Q: What is the target?

A: It is a YCII-related domain-containing protein from Actinomycetes, possibly just one domain of it. The binder is an antibody Fv, with heavy (HC) and light (LC) chains numbered sequentially. All structures and binding outcomes here come from computation, not measurement.

Q: The target sequence is: MTAPSLPHNDTVFVLTVTYNAPLKRVDELLQAHRDWLDSHFSSGLFLASGPRVPRTGGVILARAADRADVEALILTDPFVLGGVAYYDIVQFHPTRGPFAEPLVTGATVEQA

The starting binder is: VH: QVQLVQSGAEVKKPGASVKVSCKASGYTSLIYRITWVRQAPGQGLEWMGWIIDPIGKTNYAQRLQGRVTMTTDTSTSTAYMELRSLRSDDTAVYYCARHKLPIRRSDLRKPTPWGQGTLVTVSS VL: DIQMTQSPSSLSASVGDRVTITCRASQSIDNFVNWYQQKPGKAPKLLISAASNLMSGVPSRFSGSGSGTDFTLTISSLQPDDFATYYCQQTFSDPATFGQGTKLEIK

Modelled complex:
């Protein structure tokens, strides 16, 4: 089977968001950032997200065709546009655990 | 490798306006913060404000609020700073600086190019 | 507005000397401080961001430290190219104010 013809992605991206500005500046952009997240949850590109503990940033789980698509996407994050955060990107193959198959099959978790 | 070229020196009378341009050459990223800083003769640096290209969001120093307008033309990679109602204490060299907004950790260490400066002299 | 007070305002030193320039913020600003070098007739050059992050292409003899209100720029062994005026800048809140500058002159 050729890689371009696979019917689903077999990798997931862990996007670690790190704040590099004071929290008051981050908070000013937080609603815009959440709206941006919601649009990508709706499309199925983002699978889950949440704040880091302690509050130093956030984490986003994404399923995308390739790394370049994820890199292009994060350019549109209001946190990046506002200069208050940067990303680290880890790509992995989910192979073990009860969520390994749902993560790679593209199954959409219902939005709340 | 981004180079910033500013418009030439200007001599203005009190009450006039000046519009300084800052054109980037060499191509890098799609999103920039352009900060304007001025320096009166023999004095230190004064932050004026910034604009984010291409979204156009701005923030100005309070003491300049109402007199300054910053704009960009994304198609020409040019930023503009207009200062109105000029006074003699607006005499300064005006600098633009173009900061690549950090997307990844490595971006935090990338250089910030500055324009060569534009002398604006306000005298009657 | 946050005030940034640099010390000293001027300094004479010889090639090879260790030089320390300090900057004090009027309130706690975590590590949100930049350091700049400016030579006569030239635009400022960013040396250090976030108090201690050395910018790409800046010689390793430059270093920055501090957090809260007190910040230091150190040149470990002064070179002829280092004679300039140095500015700190807080980036904690707009307006992102500069210190008044420290002129470093050859002795």
């Amino acid at each position: 089977m050729t890689a371009p013809s696979l019917p689903h992605n077999d990798t997931v991206f862990v996007l670690t968001v790190t704040y590099n500005a004071p929290l008051k500046r981050v908070d000013e952009l937080l609603q815009a950032h959440r709206d941006w997240l919601d649009s990508h949850f709706s499309s199925g590109l983002f699978l889950a997200s949440g704040p880091r503990v302690p509050r130093t940033g956030g984490v986003i789980l994404a399923r995308a065709a390739d790394r370049a698509d994820v890199e292009a996407l994060i350019l549109t994050d209001p946190f990046v546009l506002g200069g208050v955060a940067y990303y680290d990107i880890v790509q992995f193959h989910p192979t073990r655990g009860p969520f390994a198959e749902p993560l790679v099959t593209g199954a959409t978790v219902e939005q709340a | 490798q981004v180079q910033l070229v500013q418009s030439g020196a200007e001599v203005k009378k009190p009450g006039a306006s000046v519009k300084v341009s800052c054109k980037a050459s060499g191509y890098t990223s799609l999103i920039y913060r352009i900060t304007w800083v001025r320096q009166a003769p023999g004095q230190g640096l004064e932050w004026m404000g910034w604009i984010i290209d291409p979204i156009g969001k701005t923030n100005y120093a309070q003491r300049l609020q109402g007199r300054v307008t910053m704009t960009t033309d994304t198609s020409t990679s040019t930023a503009y700073m207009e200062l109105r109602s000029l006074r003699s204490d607006d005499t300064a060299v005006y600098y633009c600086a173009r900061h690549k907004l950090p997307i990844r950790r490595s971006d935090l260490r990338k250089p910030t190019p500055w324009g060569q400066g534009t002398l604006v002299t306000v005298s009657s | 507005d946050i005030q940034m007070t640099q010390s000293p305002s001027s300094l004479s030193a010889s090639v090879g000397d260790r030089v320390t320039i300090t900057c004090r913020a009027s309130q706690s600003i975590d590590n949100f401080v930049n350091w700049y070098q400016q030579k006569p007739g030239k635009a400022p050059k960013l040396l250090i961001s976030a108090a201690s992050n050395l910018m790409s292409g800046v010689p390793s003899r430059f270093s920055g430290s501090g957090s809260g209100t007190d910040f230091t720029l150190t040149i470990s062994s002064l070179q002829p190219d280092d004679f300039a005026t140095y500015y700190c800048q807080q980036t904690f809140s707009d307006p992102a104010t500069f210190g008044q500058g420290t002129k470093l002159e050859i002795k």

Where is the site?

A: It spans the target's Asn20 to Arg25, a largely helical stretch from Arg67 to Gly83, and the strand from Ala85 to Ile89. The HC loops face the helical stretch and strand, while the LC loops sit around the target's Pro22.

Q: Taking the starting design as the reference, is it improved by tyrosine in place of LC Phe92 together with asparagine in place of LC Ser93?

A: It appears not; predicted binding is about the same, so the reference stays. Both in CDR-L3, the tyrosine keeps phenylalanine's contact with target Pro22 and its backbone hydrogen bond to target Arg25, while asparagine, like serine, only grazes that arginine.

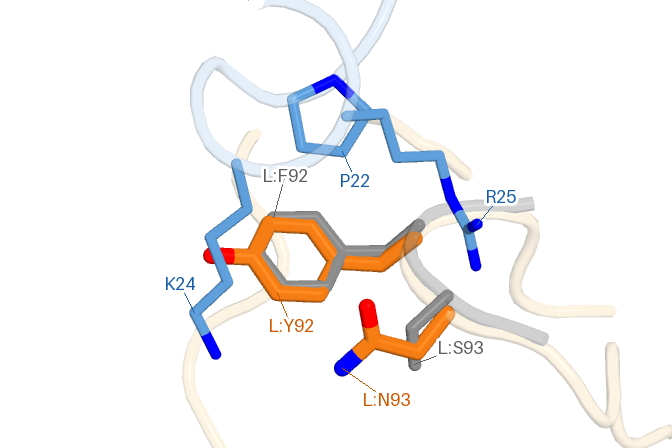
Tyrosine and asparagine in place of LC Phe92 and Ser93, with old side chains gray, new ones orange, and target Pro22, Lys24 and Arg25 blue. These views use one predicted model apiece and draw its polar contacts as dashes; a bond that most other predictions lack is treated as absent in the text.

Q: What happens to binding with isoleucine in place of LC Phe92?

A: It is predicted to fall sharply. Phenylalanine rests against target Pro22, but with isoleucine the complex cannot be modelled reliably. Aromatic faces stack well on proline, so the flat ring probably matters more than hydrophobicity alone.

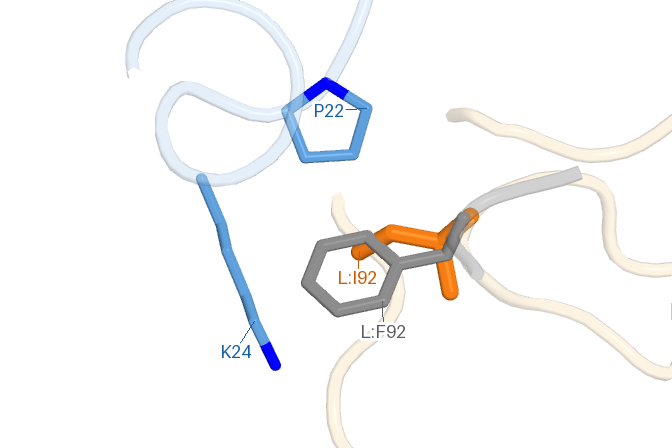
Isoleucine in place of LC Phe92, near target Pro22 and Lys24.

Q: Is arginine in place of LC Phe32, with isoleucine in place of LC Asp94, harmful or helpful?

A: Very harmful, by prediction. In the reference, Phe32 of CDR-L1 covers target Asn20, Ala21 and Pro22, and Asp94 of CDR-L3 forms a salt bridge with target Arg25. This candidate gives up both ring and acid, and its placement is uncertain. Either change could be responsible.

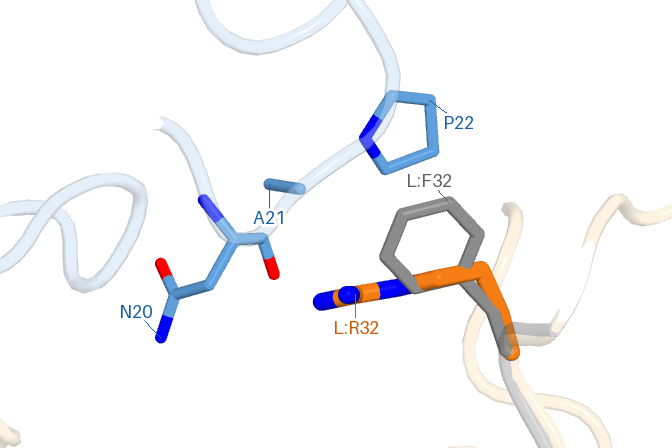
Arginine in place of LC Phe32, laid onto the earlier design's pose, with target Asn20, Ala21 and Pro22.

Q: Is it correct to say that valine in place of HC Ile103 outperforms the reference?

A: Correct; it is predicted to bind better and becomes the reference. This CDR-H3 residue still nestles against target Ile74 and Leu75, and keeps its backbone-to-backbone hydrogen bond with target Tyr87. Neighbouring HC Arg104 gains a hydrogen bond to the same tyrosine's backbone, suggesting that the shorter side chain lets the loop settle against the strand.

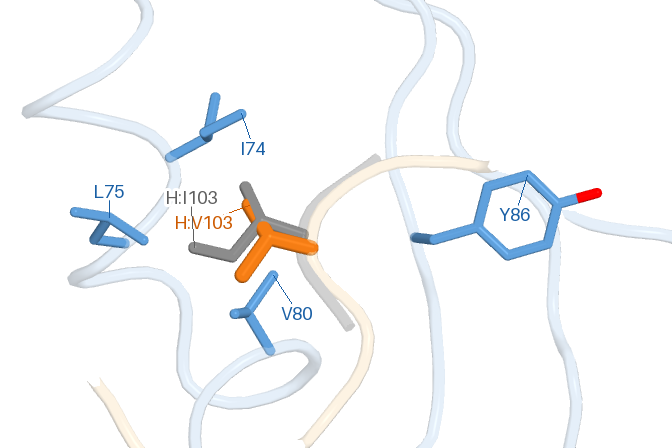
Valine in place of HC Ile103, among target Ile74, Leu75, Val80 and Tyr86.

Q: Is the binder improved by tryptophan in place of HC Lys57 plus valine in place of LC Phe32?

A: It appears not; predicted binding worsens greatly, and no dependable arrangement emerges. In the reference, Lys57 of CDR-H2 only brushes target Leu29, whereas Phe32 lies against target Ala21 and Pro22. Losing the ring is a plausible cause, but the bulky tryptophan may also contribute.

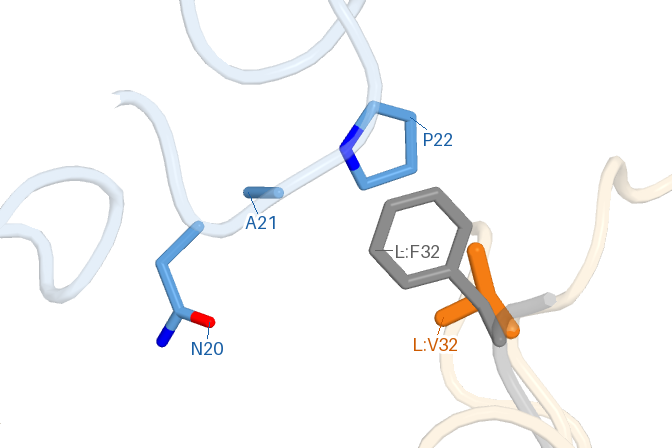
Valine in place of LC Phe32, near target Asn20, Ala21 and Pro22.

Q: What happens with glutamine in place of HC Ile52?

A: Binding likely goes up, and this becomes the reference. The CDR-H2 isoleucine hardly reaches target Leu81 and Gly82, while glutamine hydrogen-bonds to the Leu81 backbone. Backbone groups at a helix end often lack partners, which may explain why an amide suits this spot.

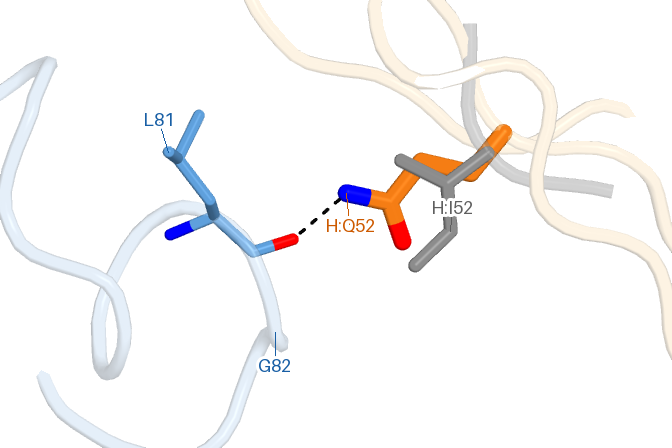
Glutamine in place of HC Ile52, beside target Leu81 and Gly82.

Q: Is tyrosine in place of LC Phe92, by itself, harmful or helpful?

A: Neither; it is predicted to be roughly neutral and is not kept. The ring still meets target Pro22, although the backbone hydrogen bond to target Arg25 disappears, as does the salt bridge between HC Arg104 and target Glu71. The ring seems to matter more than either link.

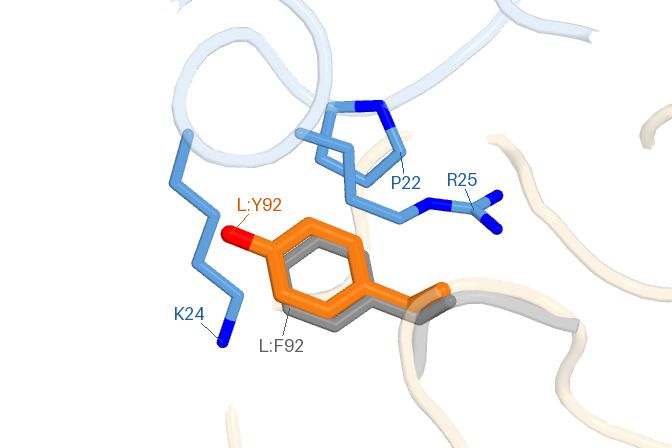
Tyrosine in place of LC Phe92, with target Pro22, Lys24 and Arg25.

Q: Does tyrosine in place of HC Leu101 outperform the reference?

A: No, it underperforms in the predictions. This CDR-H3 leucine lies against target Gly83, and tyrosine touches Gly82 as well. The contacts alone do not explain the decline; perhaps the larger ring fits this turn awkwardly.

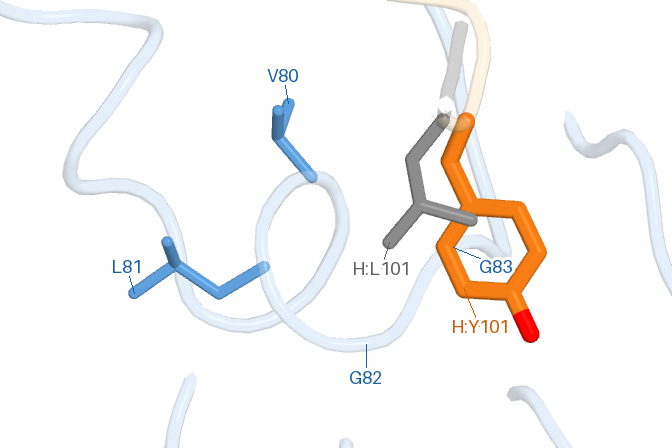
Tyrosine in place of HC Leu101, near target Val80, Leu81, Gly82 and Gly83.

Q: Is the binder improved by glutamate in place of HC His99 along with tyrosine in place of LC Phe92?

A: It appears not; predicted binding is far worse, with no trustworthy model of the complex. Since the tyrosine alone is tolerated on this reference, suspicion falls on glutamate or the combination. His99 has no lasting target contact, so an acid at the base of CDR-H3 may act indirectly, by disturbing the loop.

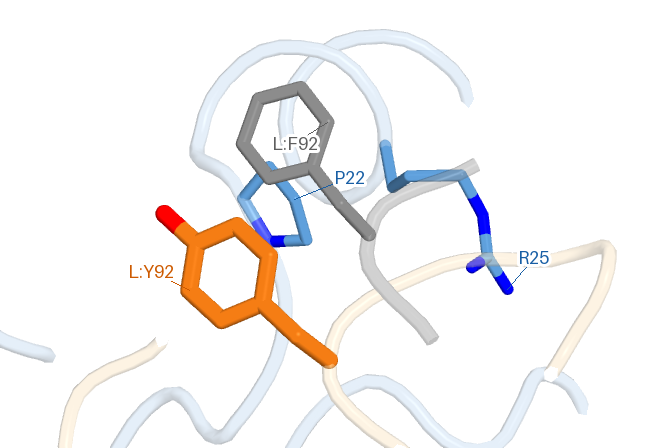
Tyrosine in place of LC Phe92, beside target Pro22 and Arg25.

Q: What happens with aspartate in place of LC Ser93?

A: Binding likely stays put, and so does the reference. Serine makes no consistent contact, while aspartate forms a salt bridge with target Lys24. An exposed charge pair often gains little over contact with water, which may be the case here.

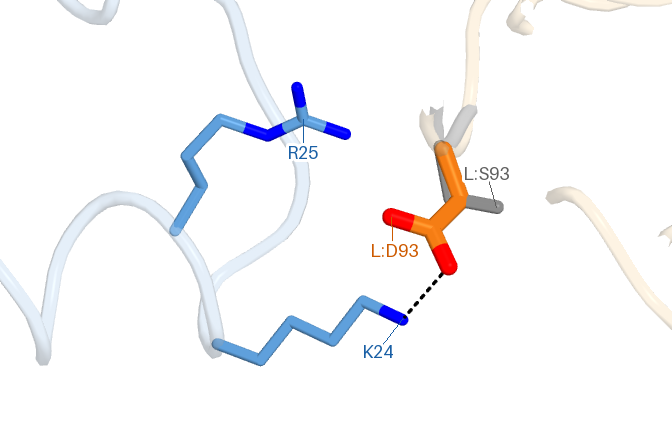
Aspartate in place of LC Ser93, near target Lys24 and Arg25.

Q: Is glycine in place of LC Phe32 harmful or helpful?

A: Very harmful to predicted binding. The position loses its hold on target Asn20, Ala21 and Pro22. HC Leu108, LC Asp30 and LC Phe92 pick up contacts with target Asn20, Pro22 and Lys24, respectively, while HC Leu101 leaves target Gly83 and HC Arg104 loses its bridge to target Glu71. As the only change, it suggests that the ring anchors the interface and that its neighbours cannot compensate.

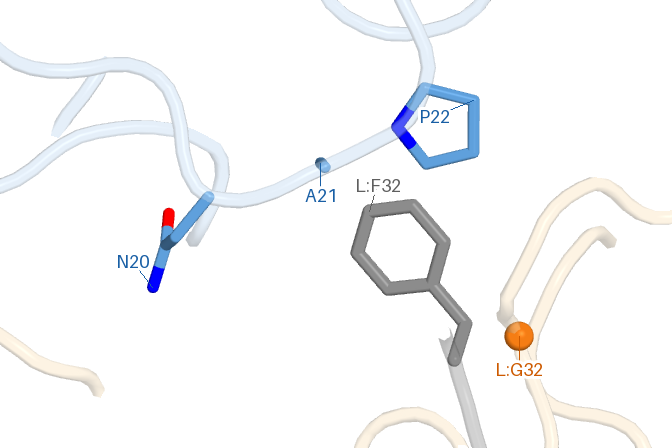
Glycine in place of LC Phe32, opposite target Asn20, Ala21 and Pro22.

Q: Is it correct that arginine in place of HC Gln52 outperforms the reference?

A: Incorrect; it is expected to bind less well. Glutamine's hydrogen bond to the target Leu81 backbone gives way to glancing contact with Leu81 and Gly82, and HC Arg104 again parts from target Glu71. With isoleucine also inferior, the position seems to reward a well-placed amide rather than just any polar group.

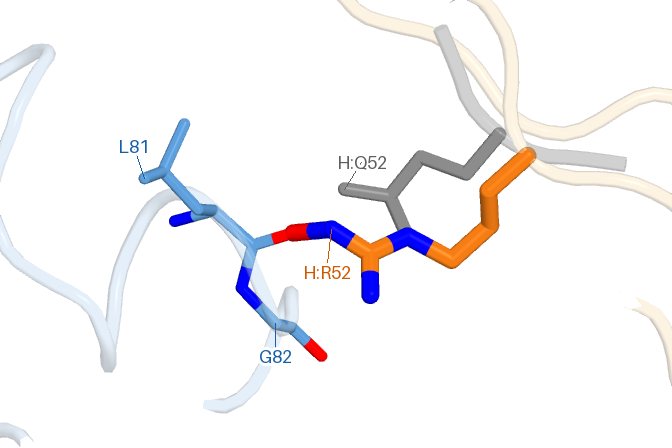
Arginine in place of HC Gln52, beside target Leu81 and Gly82.

Q: Is the binder improved by valine in place of HC Ile31 and isoleucine in place of HC Pro102?

A: It appears so; predicted binding rises, and both changes enter the reference. In CDR-H1, valine gives up isoleucine's contacts with target Leu75 and Leu81. In CDR-H3, isoleucine, like proline, only skims target Asn20, Val80, Ala85 and Tyr86. The gain may come from HC Tyr32, which now lies against target Gly82 and Gly83 and hydrogen-bonds to the Gly82 backbone, while HC Leu101 leaves Gly83. Neither change can be credited alone.

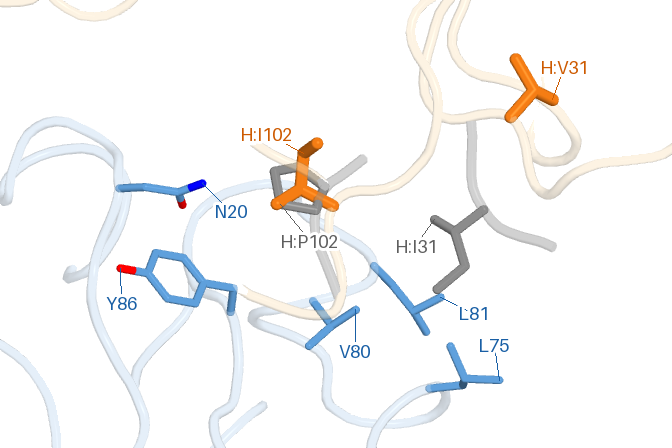
Valine and isoleucine in place of HC Ile31 and Pro102, with target Asn20, Leu75, Val80, Leu81 and Tyr86.

Q: What happens with isoleucine in place of HC Leu101?

A: Binding likely goes down. Leucine now meets target Val80 and Leu81, but isoleucine reaches only Val80. HC Tyr32 loses its hydrogen bond and packing at target Gly82 and Gly83, despite a new contact between HC Ile102 and target Tyr86. With tyrosine also worse, leucine's particular shape seems to matter.

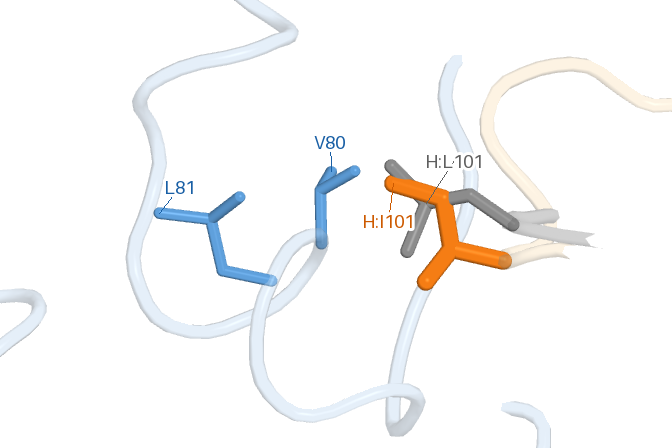
Isoleucine in place of HC Leu101, near target Val80 and Leu81.

Q: Which design is best overall?

A: The one with HC Val31, Gln52, Ile102 and Val103, and an unchanged LC. It is predicted to bind far better than the start, with a confidently modelled interface.

Its sequence is: VH: QVQLVQSGAEVKKPGASVKVSCKASGYTSLVYRITWVRQAPGQGLEWMGWIQDPIGKTNYAQRLQGRVTMTTDTSTSTAYMELRSLRSDDTAVYYCARHKLIVRRSDLRKPTPWGQGTLVTVSS VL: DIQMTQSPSSLSASVGDRVTITCRASQSIDNFVNWYQQKPGKAPKLLISAASNLMSGVPSRFSGSGSGTDFTLTISSLQPDDFATYYCQQTFSDPATFGQGTKLEIK

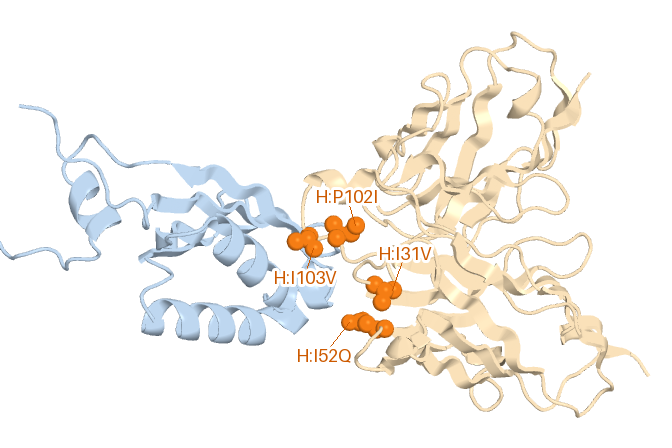
The whole final complex, with the target pale blue, the binder pale orange, and side chains that differ from the start as orange spheres.

Q: What does this target want from a binder?

A: The predictions favor aromatic rings around target Pro22: phenylalanine at LC 32, and phenylalanine or tyrosine at LC 92. They favor compact hydrophobic side chains in CDR-H3, with HC Val103 against target Ile74 and Leu75, and HC Leu101 against target Val80 and Leu81.

They also favor hydrogen bonds to the target's backbone: HC Gln52 to Leu81, HC Tyr32 to Gly82, and HC Val103 and Arg104 to Tyr87. HC Arg105 and Leu108 cover target Tyr86, with the arginine also pairing with target Asp88, though neither position is varied here.

They disfavor losing either LC ring, tyrosine or isoleucine at HC 101, arginine at HC 52, and probably glutamate at HC 99. An added salt bridge to target Lys24 brings no clear predicted benefit.